# Reshaping an antibody Fv against a KTSC domain-containing protein

The target was a KTSC domain-containing protein from unclassified Betaproteobacteria: MERKRVNSSKLRSVGYDEKTMTLEVELANGQVYQYPKVYPEVYRRFMAAPNPTAFFDDKIDEEYTGRRV

The starting Fv, numbered sequentially along each chain, was: VH: QVQLQESGAGLVKPSETLSLTCGVAGGSISGLLFSWIRQPPGKGLEWIGEILQNGITNYNPSLKSRVTISVDTSKSQFSLKLSSVTAADTAVYYCARLVFEDDGTLPDTYWGQGTLVTVSS VL: DIQMTQSPSILSASVGDRVTITCRASQSIFGYLAWYQQKPGKAPTLVIYDATKLASGVPSRFSGTESGTEFTLTISSLQPDDFATYYCQQSLSPPLTFGQGTKLEIK

The two are predicted to dock like this:
């Protein structure tokens, strides 16, 4: 999955696959997680967030079960 | 307060490229999603496309072959180019931010005032 | 693509009336629906987001409902400022799509 850098101290890059509805997040420590069943609107809100770290913590990691890859 | 303002030529000849710029004032352009929407006179709203903070674009499939949306962070500007225009592309064009959360993690929605672009036949 | 079918196209009403505008999605959109108000010569303004949540500064006489793929915007007691055109929009997935609009006119 192709990822793009984000402006965050905690997150390095974020990618999304529309066909599988899978969000992929690379943390600053190099760990990569996948979050299944993320609707495109949730991803759009993530990419529109002024604080990507806060969005990730509150709306992704809290709401979905991530899988380390 | 973030404010959006569309600018560009109000008259475009058929077969040429419509080119608009959305200026962002009163805040940072960083981390924002922006959309282009149009409204033909007397008709409804049509979503053209968007650009995300990571540079990914989503375009309306009906326009995809003719549309380019881009960002210039040094100028705090977003741009729309629509190639090969016809009279059917005559519309008021809006730039907007169409994302809203009530818990304060995202800013409120914003619309520019709109600019009429006429394609003369 | 997700199509939004809005009805009625034109609604005539008097000040004080209760009015309801309906929007139907061609598939489940899980509440990712907004309602916009637009006055002539002006940009649209947000009324309802996430199907039922009132936008900041919008009077409490406005409300939204969701039932399956059917969404409503209700104005409980119509005021002069409420005569406008209303649009629903789904935001579940691109392309984002609008209903055709409902023009709310004075009777």
């Amino acid at each position: 999955m192709e990822r793009k850098r984000v402006n965050s101290s905690k997150l390095r890059s974020v990618g999304y696959d529309e066909k599988t509805m899978t969000l992929e997040v690379e943390l600053a420590n190099g760990q990569v997680y996948q979050y299944p069943k993320v609707y495109p609107e949730v991803y759009r809100r993530f990419m529109a967030a002024p604080n990507p770290t806060a969005f990730f913590d509150d709306k992704i990691d809290e709401e979905y079960t991530g899988r380390r890859v | 307060q973030v404010q959006l303002q569309e600018s560009g030529a109000g008259l475009v000849k058929p077969s040429e490229t419509l080119s608009l710029t959305c200026g962002v004032a009163g805040g940072s352009i960083s981390g924002l999603l922006f959309s282009w929407i149009r409204q033909p006179p007397g008709k409804g709203l049509e979503w053209i496309g968007e650009i995300l903070q990571n540079g990914i674009t989503n375009y309306n499939p009906s326009l995809k072959s003719r549309v380019t949306i881009s960002v210039d962070t040094s100028k705090s500007q977003f741009s729309l180019k629509l190639s090969s225009v016809t009279a059917a592309d005559t519309a008021v064009y809006y730039c907007a931010r169409l994302v809203f959360e009530d818990d304060g993690t995202l800013p409120d929605t914003y619309w520019g005032q709109g600019t009429l672009v006429t394609v003369s036949s | 693509d997700i199509q939004m079918t809005q009805s009625p196209s034109i609604l005539s009403a008097s000040v004080g009336d209760r009015v309801t505008i309906t929007c139907r999605a061609s598939q489940s959109i899980f509440g990712y629906l907004a309602w916009y108000q637009q006055k002539p010569g002006k940009a649209p303004t947000l009324v309802i987001y996430d199907a039922t949540k009132l936008a900041s500064g919008v009077p409490s006489r406005f409300s939204g409902t969701e039932s399956g793929t059917e969404f409503t915007l209700t104005i409980s007691s119509l005021q002069p400022d409420d005569f406008a055109t209303y649009y629903c929009q789904q935001s579940l997935s691109p392309p984002l799509t609008f209903g055709q609009g409902t023009k709310l006119e004075i009777k």

All structures and outcomes here were computed predictions, and none was measured.

## Round 1

Changing VH Glu50 to Tyr and VL Tyr32 to Leu gave a design far inferior to the start by the score. Glu50 had formed a salt bridge with target Arg44, while Tyr32 had rested against target Tyr39, Glu41 and Arg45. With both the charge and that ring gone, the variant could not be placed reliably. The start remained the working design.

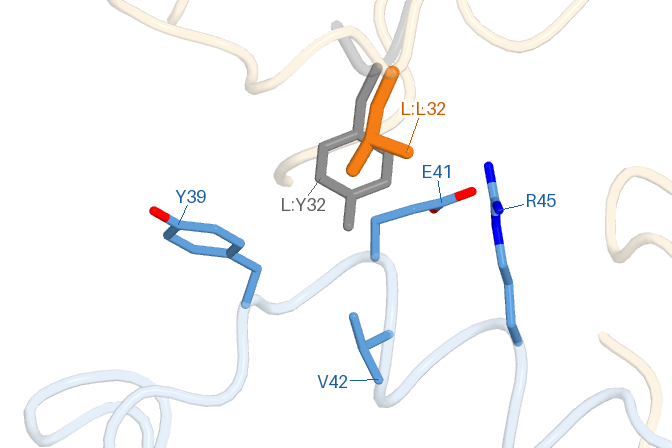
VL Tyr32 (gray) to Leu (orange), overlaid on the earlier pose, with target Tyr39, Glu41, Val42 and Arg45 (blue). Each close-up shows one of several predicted models, with close polar atoms joined by dashes; the discussion ignores those that don't recur across predictions.

## Round 2

VH Gln53 to His, paired with VH Glu101 to Ala, was inferior by the score and was dropped. Gln53 had grazed target Met47 and Pro52, whereas histidine found no consistent partner. Alanine could not keep Glu101's salt bridge to target Arg45 and, in an altered pose, only brushed target Tyr39, Glu41, Val42 and Tyr64. Either replacement could have been responsible.

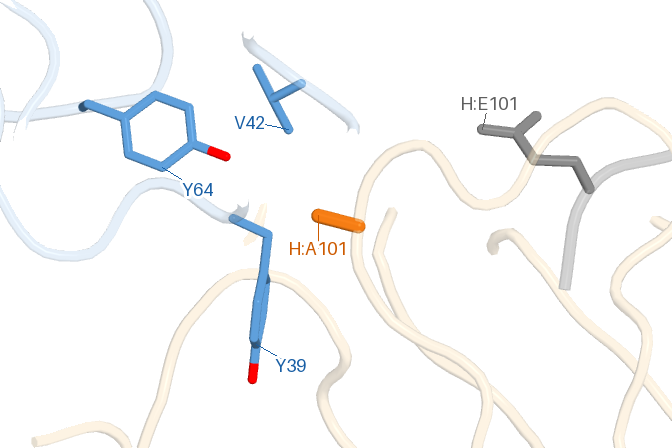
VH Glu101 to Ala, with the old binder overlaid on the new pose, near target Tyr39, Val42 and Tyr64.

## Round 3

Combining VH Glu50 to Tyr with VL Phe30 to Met proved far inferior to the working design. The replacements removed the acid facing target Arg44 and a ring lying against target Tyr39, and no dependable pose emerged. As the replacement shared with round 1, Glu50 to Tyr was the likelier cause.

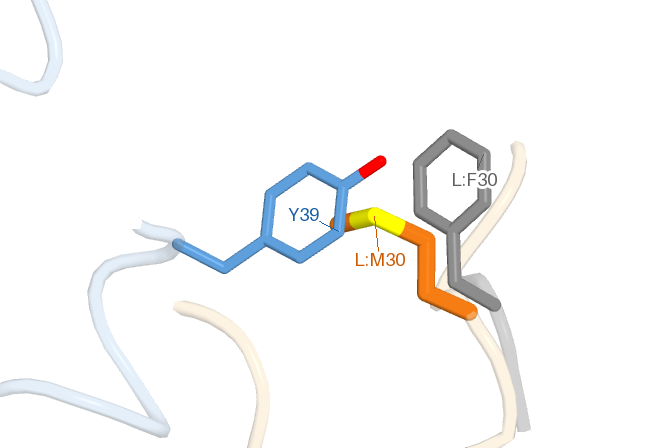
VL Phe30 to Met, overlaid on the earlier pose, beside target Tyr39.

## Round 4

VL Leu92 to Gly was superior by the score, and this variant became the working design. Leucine had leaned on target Tyr39 and shared a backbone hydrogen bond with target Glu41. Glycine merely skimmed target Pro40, while VL Ser93 and Pro94 lost their packing on target Pro40 and Arg44, respectively. These losses did not explain the gain, though a smaller residue may have let CDR-L3 settle more comfortably.

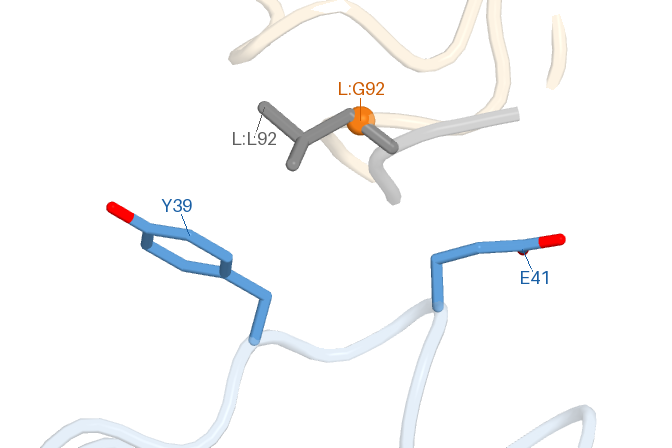
VL Leu92 to Gly, with target Tyr39 and Glu41.

## Round 5

Together, VH Leu106 to Ile and VL Pro94 to Trp yielded a superior design, and both were carried forward. Leu106 had touched target Arg45, Ala48 and Ala49, but isoleucine made no lasting contact. Pro94 had reached target Glu18 and Pro40; tryptophan kept both and added target Tyr16, Tyr43 and Arg44. Nearby, VL Phe30 gained target Met21, and VL Ser91 stopped packing against target Glu41.

A broad indole ring suits aromatic neighbours and arginine's flat face, so tryptophan plausibly helped, but neither replacement was tested alone.

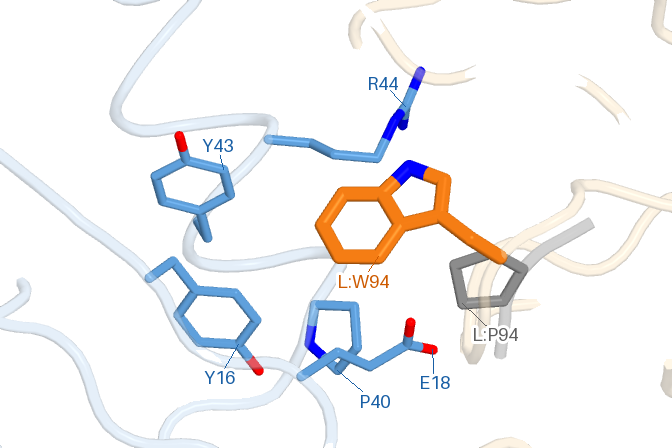
VL Pro94 to Trp, among target Tyr16, Glu18, Pro40, Tyr43 and Arg44.

## Round 6

With VH Leu33 to Val alone, the variant was far inferior by the score and was discarded. Leucine had nestled against target Arg44 and Ala48, whereas the valine design had no trustworthy pose. Valine is shorter and branches nearer the backbone, so this site probably needed leucine's reach and shape as well as its hydrophobicity.

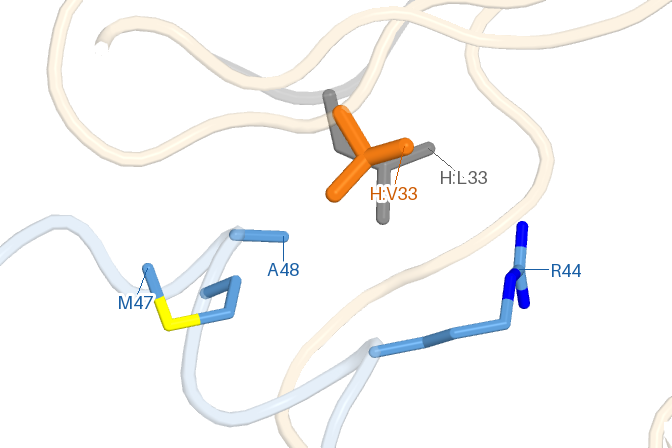
VH Leu33 to Val, overlaid on the earlier pose, with target Arg44, Met47 and Ala48.

## Round 7

VL Phe30 to Ser plus VL Lys53 to Asn came out about level, leaving the working design unchanged. Serine kept phenylalanine's contact with target Tyr39 but lost target Met21, and neither residue at VL position 53 engaged the target steadily. VL Ser91 gained packing and a backbone hydrogen bond with target Glu41, perhaps offsetting the missing ring.

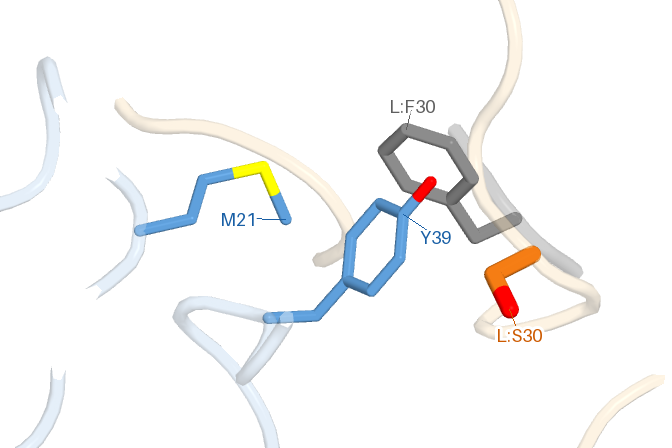
VL Phe30 to Ser, with target Met21 and Tyr39.

## Round 8

Switching VH Phe100 to Leu made little difference to the score and was not kept. Both side chains only grazed target Arg45, suggesting a peripheral position. VH Val99 gained packing on target Arg44, and VH Asp102 a salt bridge with target Lys59, so added contacts did not guarantee an improvement.

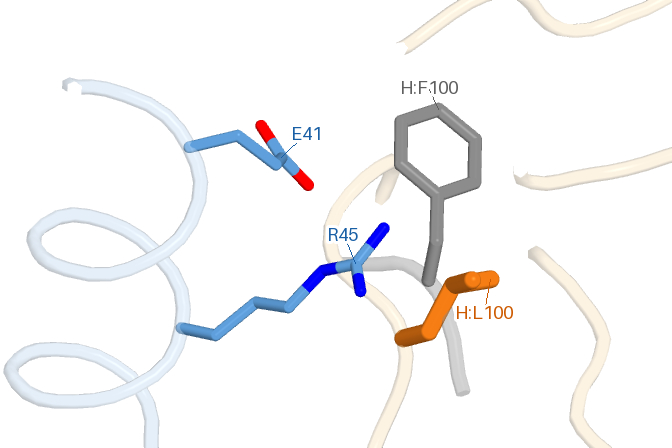
VH Phe100 to Leu, with target Glu41 and Arg45.

## Round 9

VH Leu52 to Arg and VH Glu101 to Lys left the variant far inferior to the working design. Leu52 had lain against target Tyr43 and Met47, while Glu101 by now scarcely reached target Arg45. No reliable pose was found. Positive charges beside a hydrophobic patch and an arginine were plausibly both unwelcome, though their effects could not be separated.

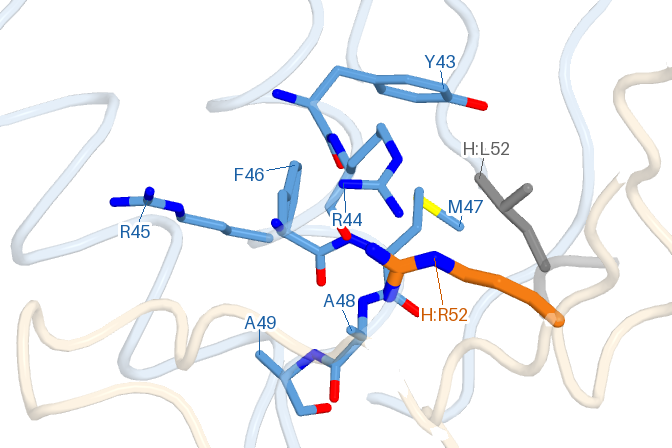
VH Leu52 to Arg, overlaid on the earlier pose, alongside target Tyr43 through Ala49.

## Round 10

Shortening VH Gln53 to Asn produced a near tie, and glutamine stayed. Both amides packed against target Met47 and hydrogen-bonded to its backbone, with Asn53 adding a bond between the backbones. VH Asn54 gained a hydrogen bond to target Tyr43 and contact with target Met47, but VH Arg97 lost its bond to the backbone of target Ala48. These changes may have cancelled out.

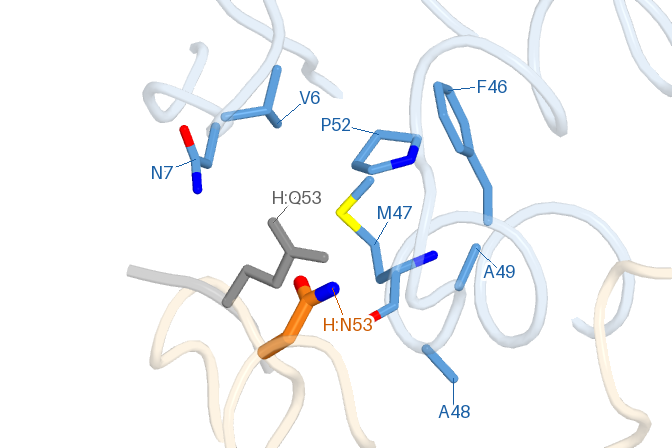
VH Gln53 to Asn, with target residues including Phe46, Met47, Ala48 and Pro52.

## Round 11

The pairing of VH Glu50 to Tyr with VL Ser91 to Tyr was far inferior by the score and was rejected. Glu50's packing and salt bridge with target Arg44 vanished, as did Ser91's hydrogen bond to target Glu41. In a different pose, Tyr50 had no steady partner and Tyr91 just reached target Pro50. Every variant carrying Glu50 to Tyr had fared badly, implicating the lost acid without isolating it.

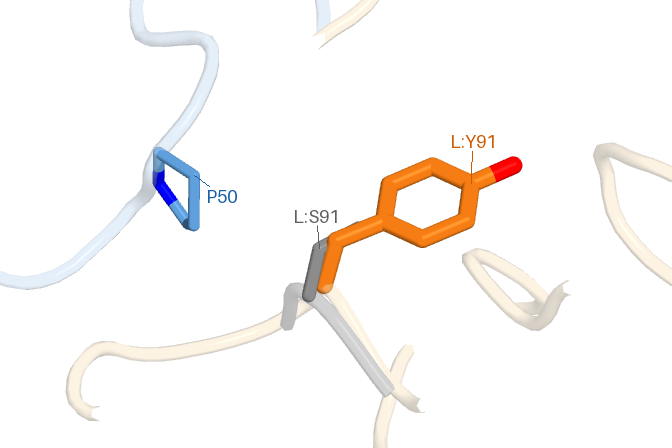
VL Ser91 to Tyr, with the old binder overlaid on the new pose, near target Pro50.

## Round 12

VH Asn54 to Ile with VL Trp94 to Tyr ranked as far inferior to the working design. Asn54 had only skimmed target Lys4 and Arg5, whereas Trp94 had covered target Tyr16, Glu18, Pro40, Tyr43 and Arg44. The variant's placement was uncertain. Tyrosine's smaller ring may not have spanned that patch, although isoleucine could also have disturbed CDR-H2.

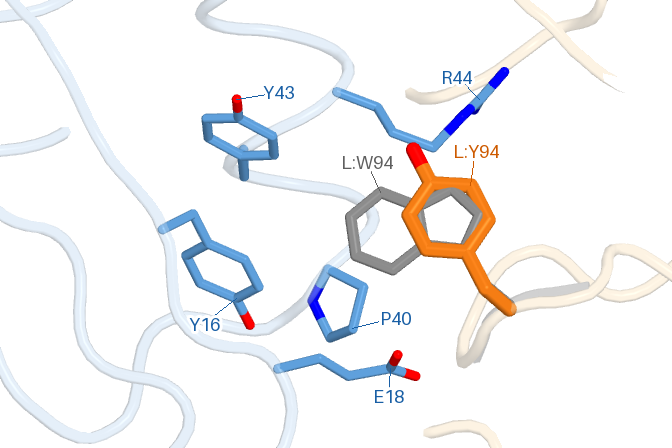
VL Trp94 to Tyr, overlaid on the earlier pose, with target Tyr16, Glu18, Pro40, Tyr43 and Arg44.

## Round 13

On its own, VL Tyr32 to Val was inferior by the score, so tyrosine stayed. Valine still met target Glu41 but lost target Tyr39 and Arg45. The long aromatic side chain apparently bridged a surface that a compact one could not.

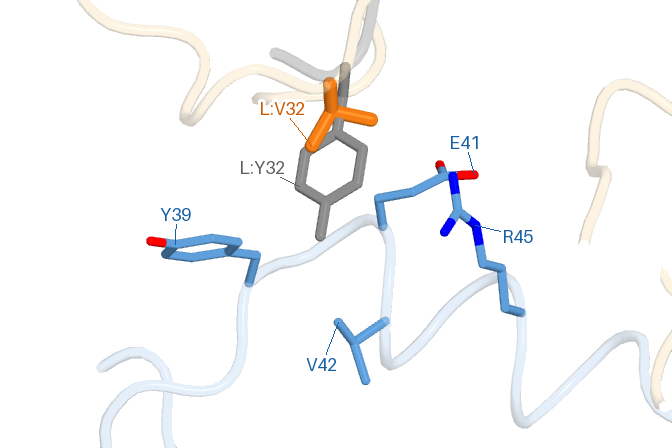
VL Tyr32 to Val, with target Tyr39, Glu41, Val42 and Arg45.

## Round 14

After VH Leu32 to Phe and VL Gly92 to Ala, the score hardly moved, and neither was adopted. Phenylalanine brushed target Met47 and Ala48, where leucine had lacked a steady contact. Alanine kept glycine's light touch on target Pro40 and also grazed target Tyr39, consistent with small residues fitting there. VH Asn54 picked up target Tyr43 and Met47, and VL Ser91 packed against target Glu41, while VL Phe30 lost target Met21.

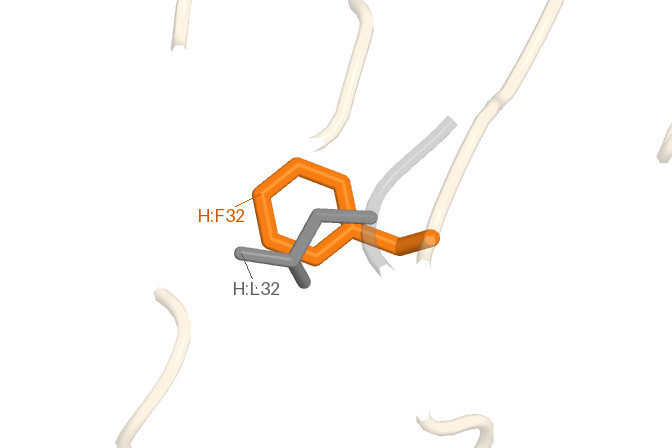
VH Leu32 to Phe, with no target residue near enough to draw.

## Round 15

VH Ser35 to Gly and VH Asn54 to Asp made a far inferior design, which was set aside. The pose changed, and glycine lost serine's faint contact with target Arg44. Asn54 had grazed target Lys4 and Arg5, but aspartate grazed only the latter, forming no salt bridge. Such marginal contacts did not account for so large a drop.

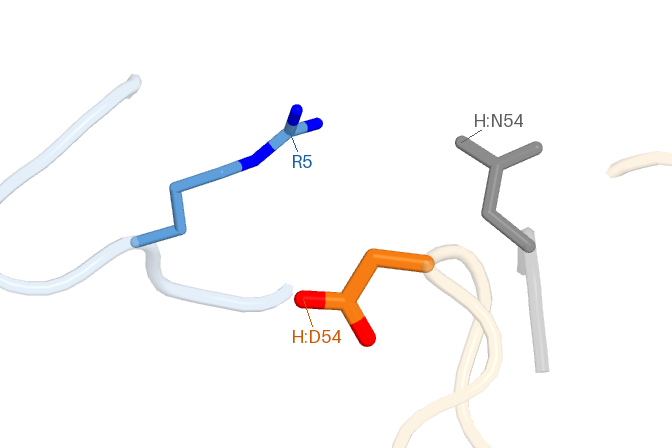
VH Asn54 to Asp, with the old binder overlaid on the new pose, near target Arg5.

## What the predictions favored

The best design carried VH Leu106 to Ile, VL Leu92 to Gly and VL Pro94 to Trp. It was far superior to the start by the score, and its interface was predicted with moderate confidence.

Its sequence was: VH: QVQLQESGAGLVKPSETLSLTCGVAGGSISGLLFSWIRQPPGKGLEWIGEILQNGITNYNPSLKSRVTISVDTSKSQFSLKLSSVTAADTAVYYCARLVFEDDGTIPDTYWGQGTLVTVSS VL: DIQMTQSPSILSASVGDRVTITCRASQSIFGYLAWYQQKPGKAPTLVIYDATKLASGVPSRFSGTESGTEFTLTISSLQPDDFATYYCQQSGSWPLTFGQGTKLEIK

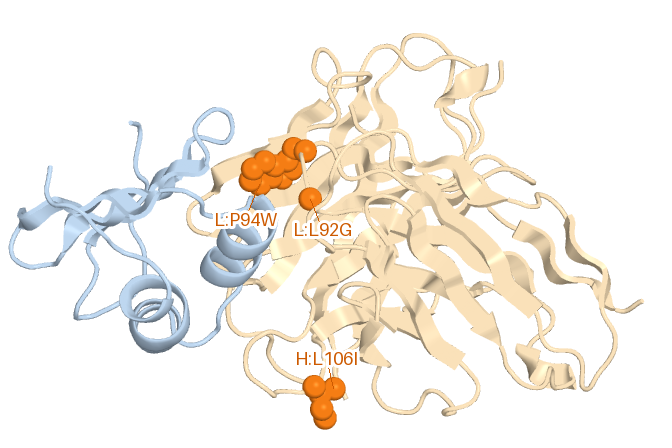
The final complex, with the target pale blue, the binder pale orange and the replaced side chains as orange spheres.

The predictions favored surrounding target Arg44 with an acid at VH position 50, leucine at VH position 33 and tryptophan at VL position 94. Target Arg45 was met by VL Asp50 and by the ring of VL Tyr32, which extended to target Tyr39 and Glu41. Hydrophobic VH Leu52 and an amide at VH position 53 suited target Met47, while small, polar VL Ser91 suited target Glu41. A small residue was preferred at VL position 92, and VL positions 30 and 53 and VH positions 32 and 100 tolerated the replacements tried.

The clearest things to avoid were shortening VH Leu33 or VL Tyr32 to valine. Paired replacements also argued against tyrosine at VH position 50 and, less firmly, against a smaller ring at VL position 94 or added positive charge facing the target's arginine-bearing helix.